# A nanobody against a fungal NTF2-like protein

The target is an NTF2-like protein from Aspergillaceae.

Target sequence: MWWTPATQPRPLTTLPPPSSDEIEAIISVTKGFLAALNTKSSVEFDKYCVRAGGMSLWPPPPTLPRFCTIGAFVEQIAKVTDDIDERIWDPEVKAYGLGNLAAVWAPFRAKINGIVDHVGVELFILHKMNGEWKVTGLADSCRLPTEEEKQLLH

Starting nanobody, numbered sequentially: QVQLQESGGGLEQAGDSLRLSCAASGLDKEDAVIGWFRQAPGKEREFVAYISWDGIFIYYTNSVKGRFTISRDNAKNTVYLQMNSLKPEDTAVYYCARIDDPGFSPYRRPEIYWGQGTQVTVSS

The two are predicted to dock like this:
């Protein structure tokens, strides 16, 4: 028995929290991935993600959800001619100071050709490899914007 | 080519139930997504529900959750909308629709092919 309860169970990990510099790096990579949508360049995407990673995208109805690799997503983006501008705000970061896993939970909006097309929440999964953070997973849940949101979100 | 025929509309009292049917013919793909939309007088057509051909992905607009159930019988190529606890605000022309997703791009909207519509009227 690895644990004998006389009180509440203690955590399995005691790693320190990440530094503010580590949090900034995680957010920077997350935002870099989103900015790559505008470039539609696989070379730009490769700076910020691992193509074998997974995506779980849940667009507004009546569009069906998409489950694909990041690589398949990057290939689809290369075929899009519309201008794409996705932005997040108030990201919440979970990570360990000595670990190689991070998550970013953030509200987002997507503009297509300058018009707010959908809004929602994104969840990013990142891993640190060779000293660099990379996106290894992405999920979202989104809806159509209200008329007020179309006017107010930048 | 694709034909969508709605049936089962009618006049109901508030609180009653009604089942709409959508018979699909001319489909050349087993993976067709079928949905229901409605258009109340003086309003734009609004989404109600969809169901994927395998029944795994089902989605309802908030105003009908818990009252309406979408289902399909693939042997008959028919999609049903069971409407329980009807309210006067459910009064509308109900359209069956085939929803064609143009592939893997999350930034393209689907093409929608409409049926003829069936009237549902709910009196108070």
């Amino acid at each position: 028995m690895w644990w004998t309860p006389a009180t509440q169970p203690r955590p399995l990990t005691t790693l320190p929290p990440p530094s503010s510099d580590e949090i900034e790096a995680i957010i920077s990579v997350t935002k870099g991935f989103l900015a790559a949508l505008n470039t539609k360049s696989s070379v730009e995407f490769d700076k910020y993600c691992v193509r074998a990673g997974g995506m779980s995208l849940w667009p507004p109805p009546p569009t069906l959800p998409r489950f694909c690799t990041i690589g398949a997503f990057v290939e689809q983006i290369a075929k899009v001619t519309d201008d794409i501008d996705e932005r997040i705000w108030d990201p919440e970061v979970k990570a360990y100071g000595l670990g190689n896993l991070a998550a970013v939970w953030a509200p987002f909006r997507a503009k297509i050709n300058g018009i707010v097309d959908h809004v929602g929440v994104e969840l990013f999964i990142l891993h640190k490899m060779n000293g660099e953070w990379k996106v290894t997973g992405l999920a979202d849940s989104c809806r159509l914007p209200t008329e007020e949101e179309k006017q107010l979100l930048h | 080519q694709v034909q969508l025929q709605e049936s089962g509309g009618g006049l109901e009292q508030a609180g009653d139930s009604l089942r709409l049917s959508c018979a699909a013919s001319g489909l050349d793909k087993e993976d067709a997504v079928i949905g229901w939309f409605r258009q109340a007088p003086g309003k734009e057509r609004e989404f109600v529900a969809y169901i994927s051909w395998d029944g795994i992905f089902i989605y309802y607009t908030n105003s009908v959750k818990g009252r309406f159930t979408i289902s399909r019988d693939n042997a008959k190529n028919t999609v049903y909308l069971q409407m329980n606890s009807l309210k006067p605000e459910d009064t509308a022309v109900y359209y069956c629709a085939r929803i064609d997703d143009p592939g893997f791009s999350p930034y393209r909207r689907p093409e929608i092919y409409w049926g003829q519509g069936t009237q549902v009227t709910v009196s108070s």

All structures and effects on binding described here are computed predictions, not measurements.

## The second half of CDR3

The first mutant combines Y107W, R109S and P110N. The binder's Y107 lies among the target's F73, I77, I84, I112 and H118 and hydrogen-bonds to E86, while R109 pairs with the target's D117 and P110 rests on its P62. Here is what the trio is predicted to do: lower affinity sharply. No reliable binding arrangement emerges, perhaps because a buried hydroxyl, a salt bridge and a rigid backbone unit are lost together.

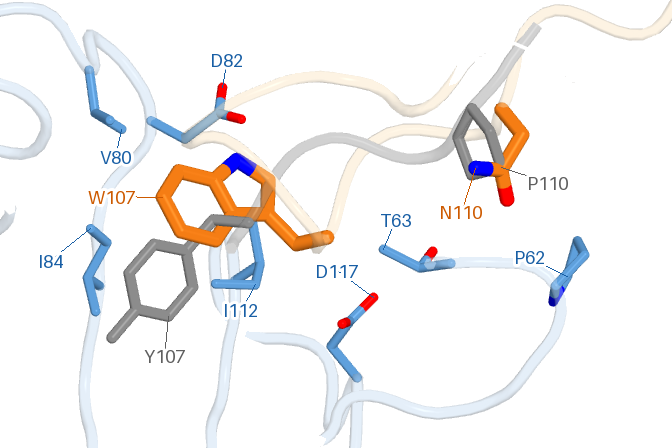
Y107W and P110N laid onto the starting pose near the target's P62, I84 and D117, with old side chains gray, new ones orange and target residues blue. These views use one predicted model apiece and draw its polar contacts as dashes; some don't hold up in repeat predictions, and the text doesn't count them.

S105A and I112T alter binder residues that only graze the target, at V80 and P62 respectively. For predicted binding, the pair is highly detrimental. The complex becomes uncertain, which such faint contacts do not explain.

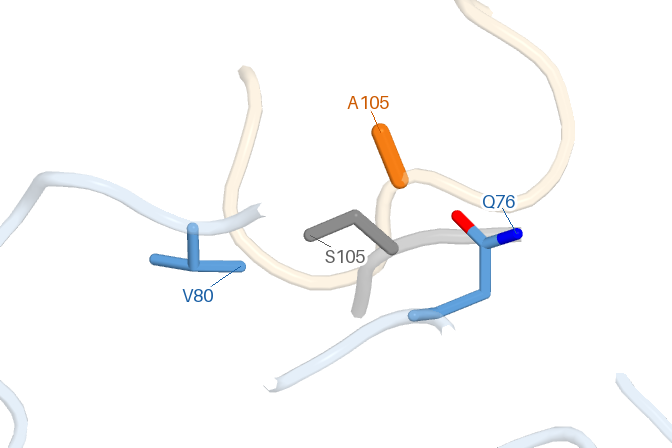
S105A beside the target's Q76 and V80.

## The proline-rich loop and the salt bridges

V33L, F57V and Y59L change binder residues facing the target's proline-rich loop: V33 touches L64, F57 covers P65 and F67, and Y59 meets P61. The expectation is that they greatly weaken binding. The nanobody finds no dependable placement. Aromatic faces stack well against prolines, and branched aliphatic groups may be poor substitutes.

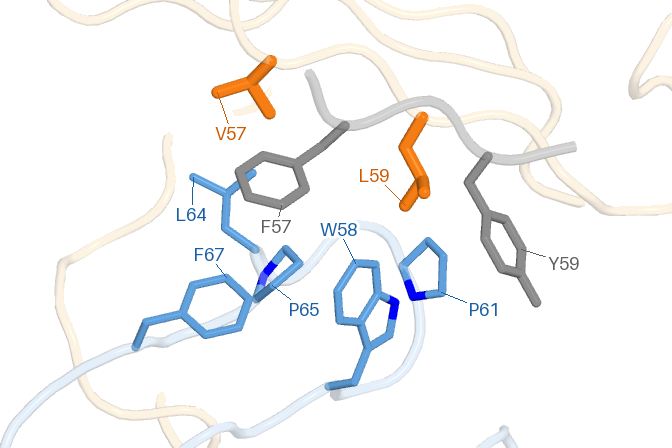
Y59L and F57V along the target's W58, P61, P65 and F67.

Next come D101L, S105E and R109L. The binder's D101 and R109 form salt bridges with the target's R66 and D117, and S105 skims V80. The combination is likely a major setback for predicted affinity. No convincing complex forms, plausibly because leucines leave both target charges without partners.

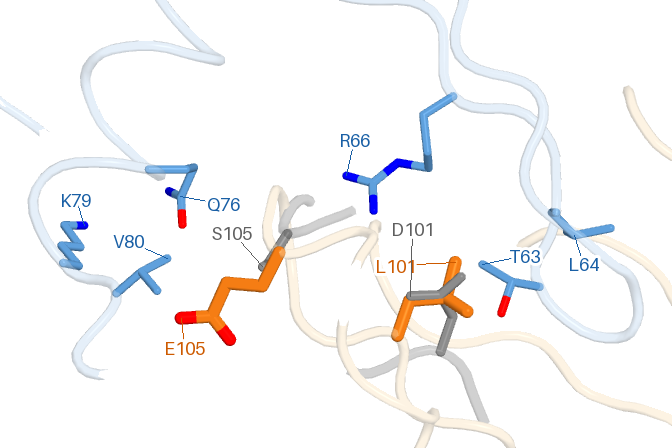
D101L and S105E near the target's R66, Q76 and K79.

## Along the CDR3 loop

S105I and P106K replace the binder's serine near the target's V80 and its proline against F73. In the prediction, they keep affinity about unchanged. I105 touches the target's T63, while K106 bridges to E86 and D140 and lies against H118. The new charge pairs may merely offset the lost proline contact and the cost of shedding water. The starting design remains the running best.

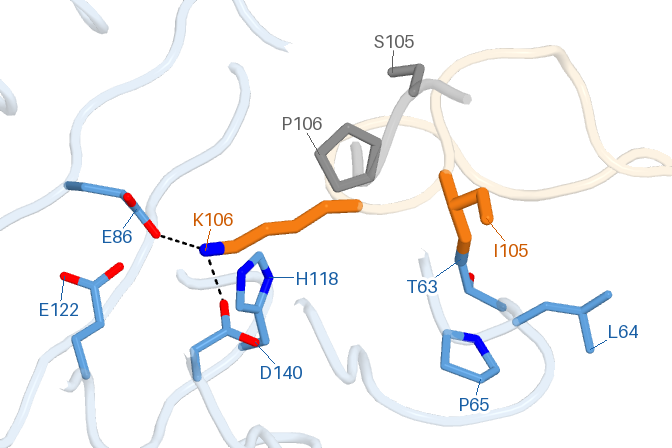
P106K and S105I with the target's T63, E86, H118 and D140.

S105R and P110A change that same serine and the binder proline resting on the target's P62. For modelled binding, the pair is roughly neutral and is not kept. R105 only brushes the target's R66 and Q76, but A110 touches T63 and makes a backbone hydrogen bond with it. Small gains and losses elsewhere seem to cancel, and proline is evidently not essential at 110.

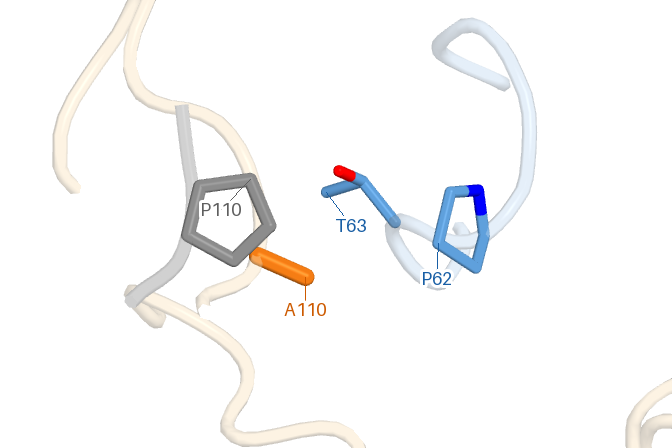
P110A beside the target's P62 and T63.

Y107I and P110T exchange the binder's pocket tyrosine, bonded to the target's E86, and the proline on P62. The computed forecast is much weaker binding. The placement is unresolved. Isoleucine lacks the ring and the hydroxyl, though the threonine may share the blame.

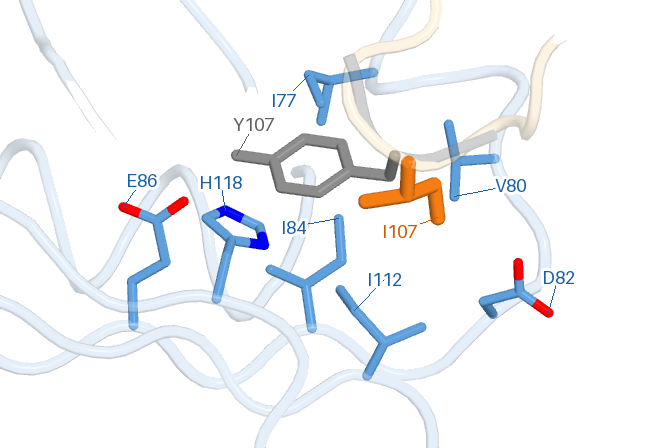
Y107I among the target's I77, I84, E86 and H118.

Y59L, Y107M and R109S alter the binder's contacts with the target's P61, the pocket around I84, and D117, respectively. They are likely a severe setback, as modelled. Again no trustworthy arrangement appears. Methionine can fill hydrophobic space, but it cannot replace tyrosine's bond to E86, and the neighbouring salt bridge goes too.

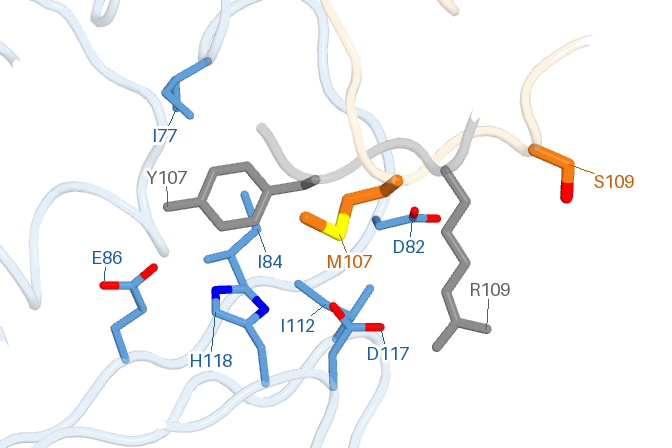
Y107M and R109S laid onto the starting pose near the target's I84, E86 and D117.

P110Y and I112Y put rings at two binder positions flanking the target's P62, which the proline touches firmly and the isoleucine lightly. The predicted effect is a steep fall in affinity. The complex is poorly defined, possibly because two tyrosines crowd the tip of the target's loop.

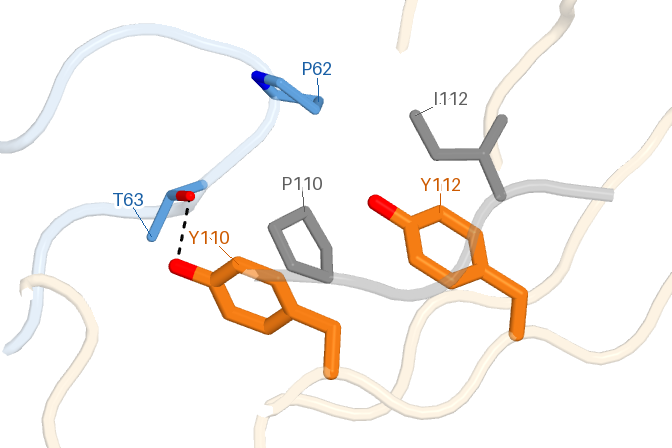
P110Y and I112Y around the target's P62 and T63.

F104L and S105L change the binder's phenylalanine against the target's Q76 and the serine that grazes V80. For predicted binding, they are strongly beneficial. L104 reaches the target's R66, C68, A72 and Q76, and L105 settles against Q76 and I77. The binder's Y107 shifts away from F73 and I77 and bonds to D82. Paired leucines seem to fit this helix surface better, although their shares cannot be separated. This mutant becomes the running best.

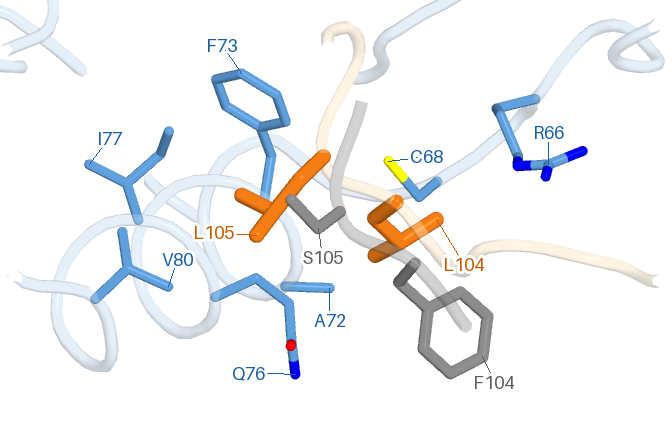
F104L and S105L against the target's R66, A72, Q76 and I77.

## The CDR2 aromatics and the CDR3 tip

F57Y, Y59F and Y107T are made on the double-leucine design. There, the binder's F57 covers the target's L64, P65 and F67, and Y59 meets W58 and P61. Y107 bonds to the target's D82 beside its I84, I112 and D117. The mutations are expected to weaken binding greatly. Y57 loses L64 and F59 loses W58, while T107 keeps the D82 bond and adds V80 but leaves D117. Thinner coverage of the loop and a smaller side chain in the pocket may both contribute.

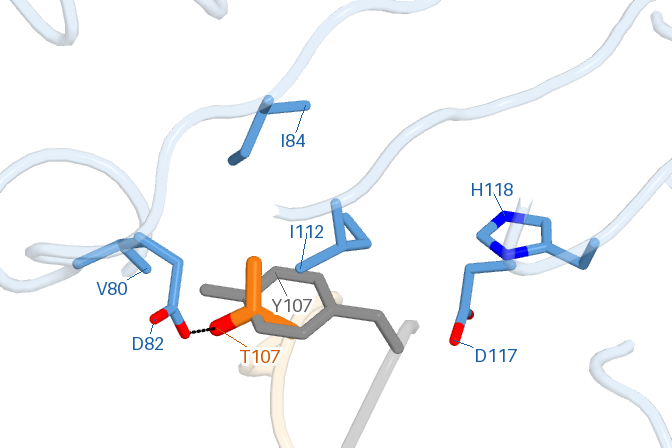
Y107T near the target's V80, D82, I84 and I112.

Y50K, P102Y and L104Y follow. The binder's Y50 lies on the target's P62 and L64, P102 touches T63, and L104 spans R66, C68, A72 and Q76. The set is likely a large setback in predicted affinity. No credible pose results. Lysine puts a charge on a nonpolar patch, and the added rings may distort CDR3.

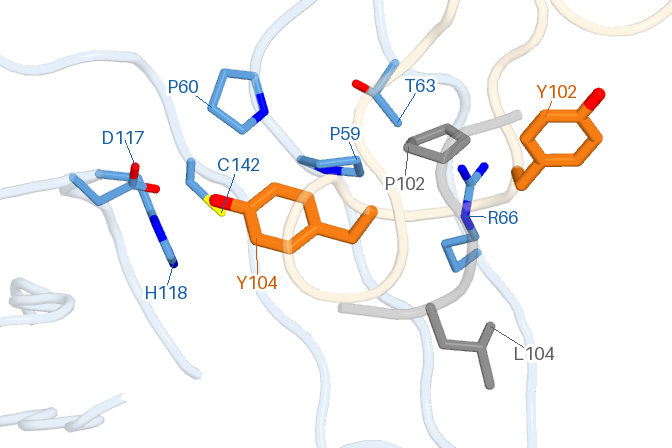
L104Y and P102Y laid onto the running best's pose near the target's T63, R66 and H118.

Y59H, L104M and P106S replace the binder's tyrosine on the target's W58 and P61, its leucine between R66 and Q76, and its proline against F73 and H118. Here is their computed effect: plainly lower affinity. H59 keeps only P61 and S106 only H118, while M104 trades R66 and C68 for F73. The smaller, more polar residues probably bury less hydrophobic surface.

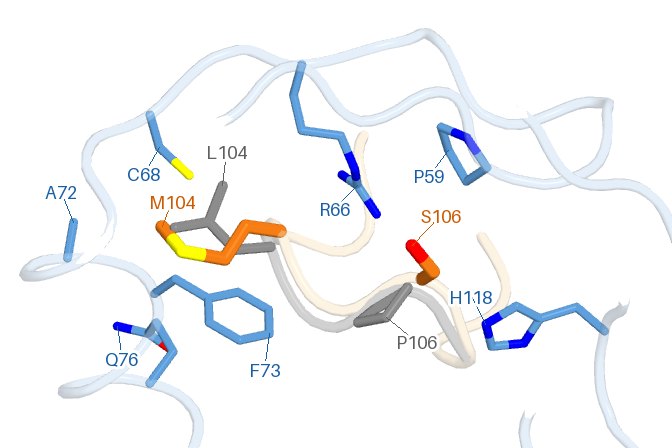
L104M and P106S with the target's A72, F73, Q76 and H118.

Y50K and Y107H remove two binder tyrosines, one on the target's P62 and L64, the other bonded to D82 beside I84. For modelled binding, this is very detrimental. The nanobody has no well-defined position. Both replacements are more polar, which probably suits neither largely hydrophobic site.

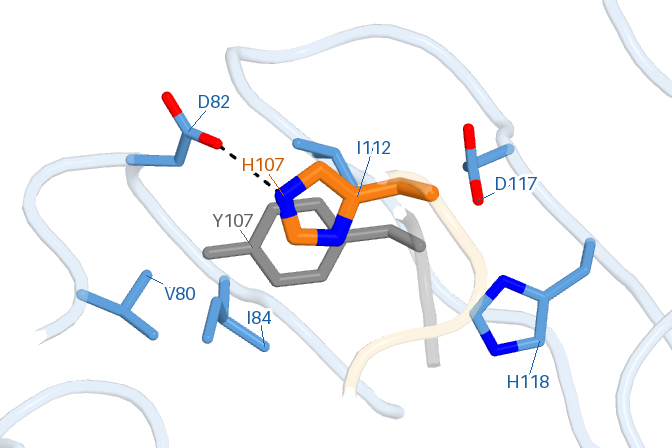
Y107H among the target's D82, I84, D117 and H118.

## CDR1 and the edges of the site

V33T and I112L modify the binder's valine against the target's L64 and its isoleucine at the fringe of P62. The prediction is that they strengthen binding. Both contacts persist, and the binder's P110 now also touches the target's T63. The contacts say little about the cause, though these similarly sized residues may let the loops settle better. Both mutations join the running best.

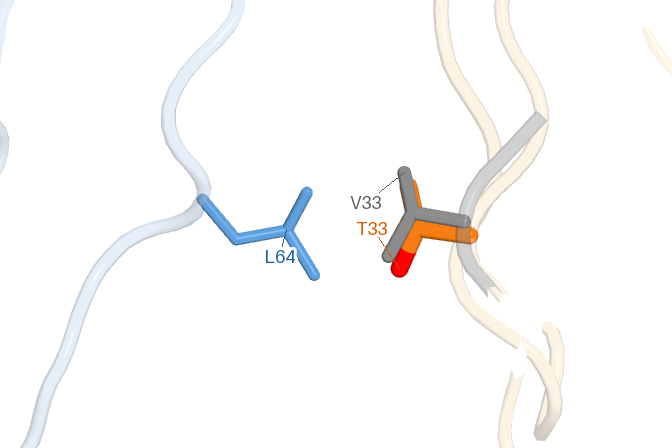
V33T beside the target's L64.

Y59W and P106R enlarge the binder residues that meet the target's W58 and P61, and its F73 and H118, respectively. The pair is likely a major setback for computed affinity. W59 retains the tyrosine's partners, but R106 merely skims V80, and the binder's L105 loses I77 as Y107 loses its D82 bond. Arginine appears to give up proline's contacts without finding an acidic partner.

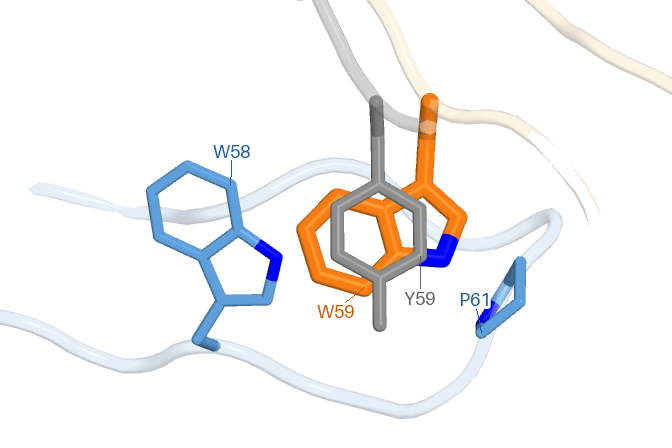
Y59W against the target's W58 and P61.

A32G, P106K and R108D are also made on the design carrying T33 and L112. The binder's A32 has no lasting target contact, P106 touches the target's F73 and H118, and R108 lightly brushes T63, V80 and D82. Together they are predicted to raise affinity. The nanobody shifts, and K106 lies along the target's L57 and P59, bridges to E86 and D140, and hydrogen-bonds to H118. G32 stays clear of the target and D108 only grazes T63 and R66, while the binder's Y50 and F57 gain contacts with W58.

The lysine's burial beside two acids is an attractive explanation. However, it formed the same salt bridges alongside S105I with no net predicted gain, so the leucines or the accompanying mutations probably matter. All three mutations are carried forward.

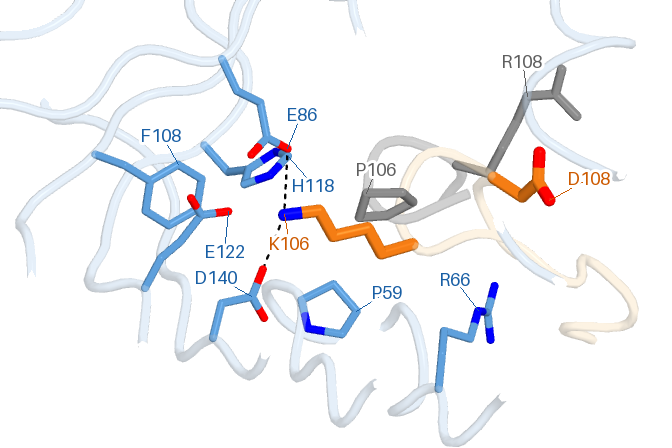
P106K and R108D with the target's P59, R66, E86, H118 and D140.

## The whole interface

The best design overall carries A32G, V33T, F104L, S105L, P106K, R108D and I112L. Its interface is confidently modelled, and it is predicted to bind far better than the starting nanobody.

Final sequence: QVQLQESGGGLEQAGDSLRLSCAASGLDKEDGTIGWFRQAPGKEREFVAYISWDGIFIYYTNSVKGRFTISRDNAKNTVYLQMNSLKPEDTAVYYCARIDDPGLLKYDRPELYWGQGTQVTVSS

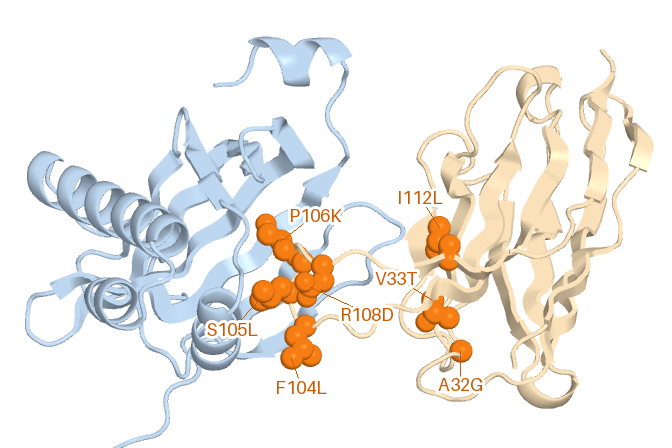
The final complex, with the target pale blue, the binder pale orange and side chains that differ from the start as orange spheres.

Because mutations always came in groups, preferences at single positions are inferences. Against the target's W58 to F67 stretch, the predictions favor a broad aromatic surface: the binder's Y50, F57 and Y59, backed by F37 and F47. Modest side chains suit the edges, with threonine at 33, proline or alanine at 110 and leucine at 112.

In CDR3, they favor leucines at 104 and 105 against the target's helix around Q76. They also favor tyrosine at 107, which in the final design is back among the target's F73, I77, I84, I112 and H118, bonded to E86. The target's charges are best answered by the binder's D101 for R66, R109 for D117 and, in this setting, K106 for E86 and D140.

The predictions argue against replacing Y107 or the CDR2 aromatics, removing the salt bridges at 101 and 109, placing tyrosines at both 110 and 112, or assuming that arginine can stand in for lysine at 106.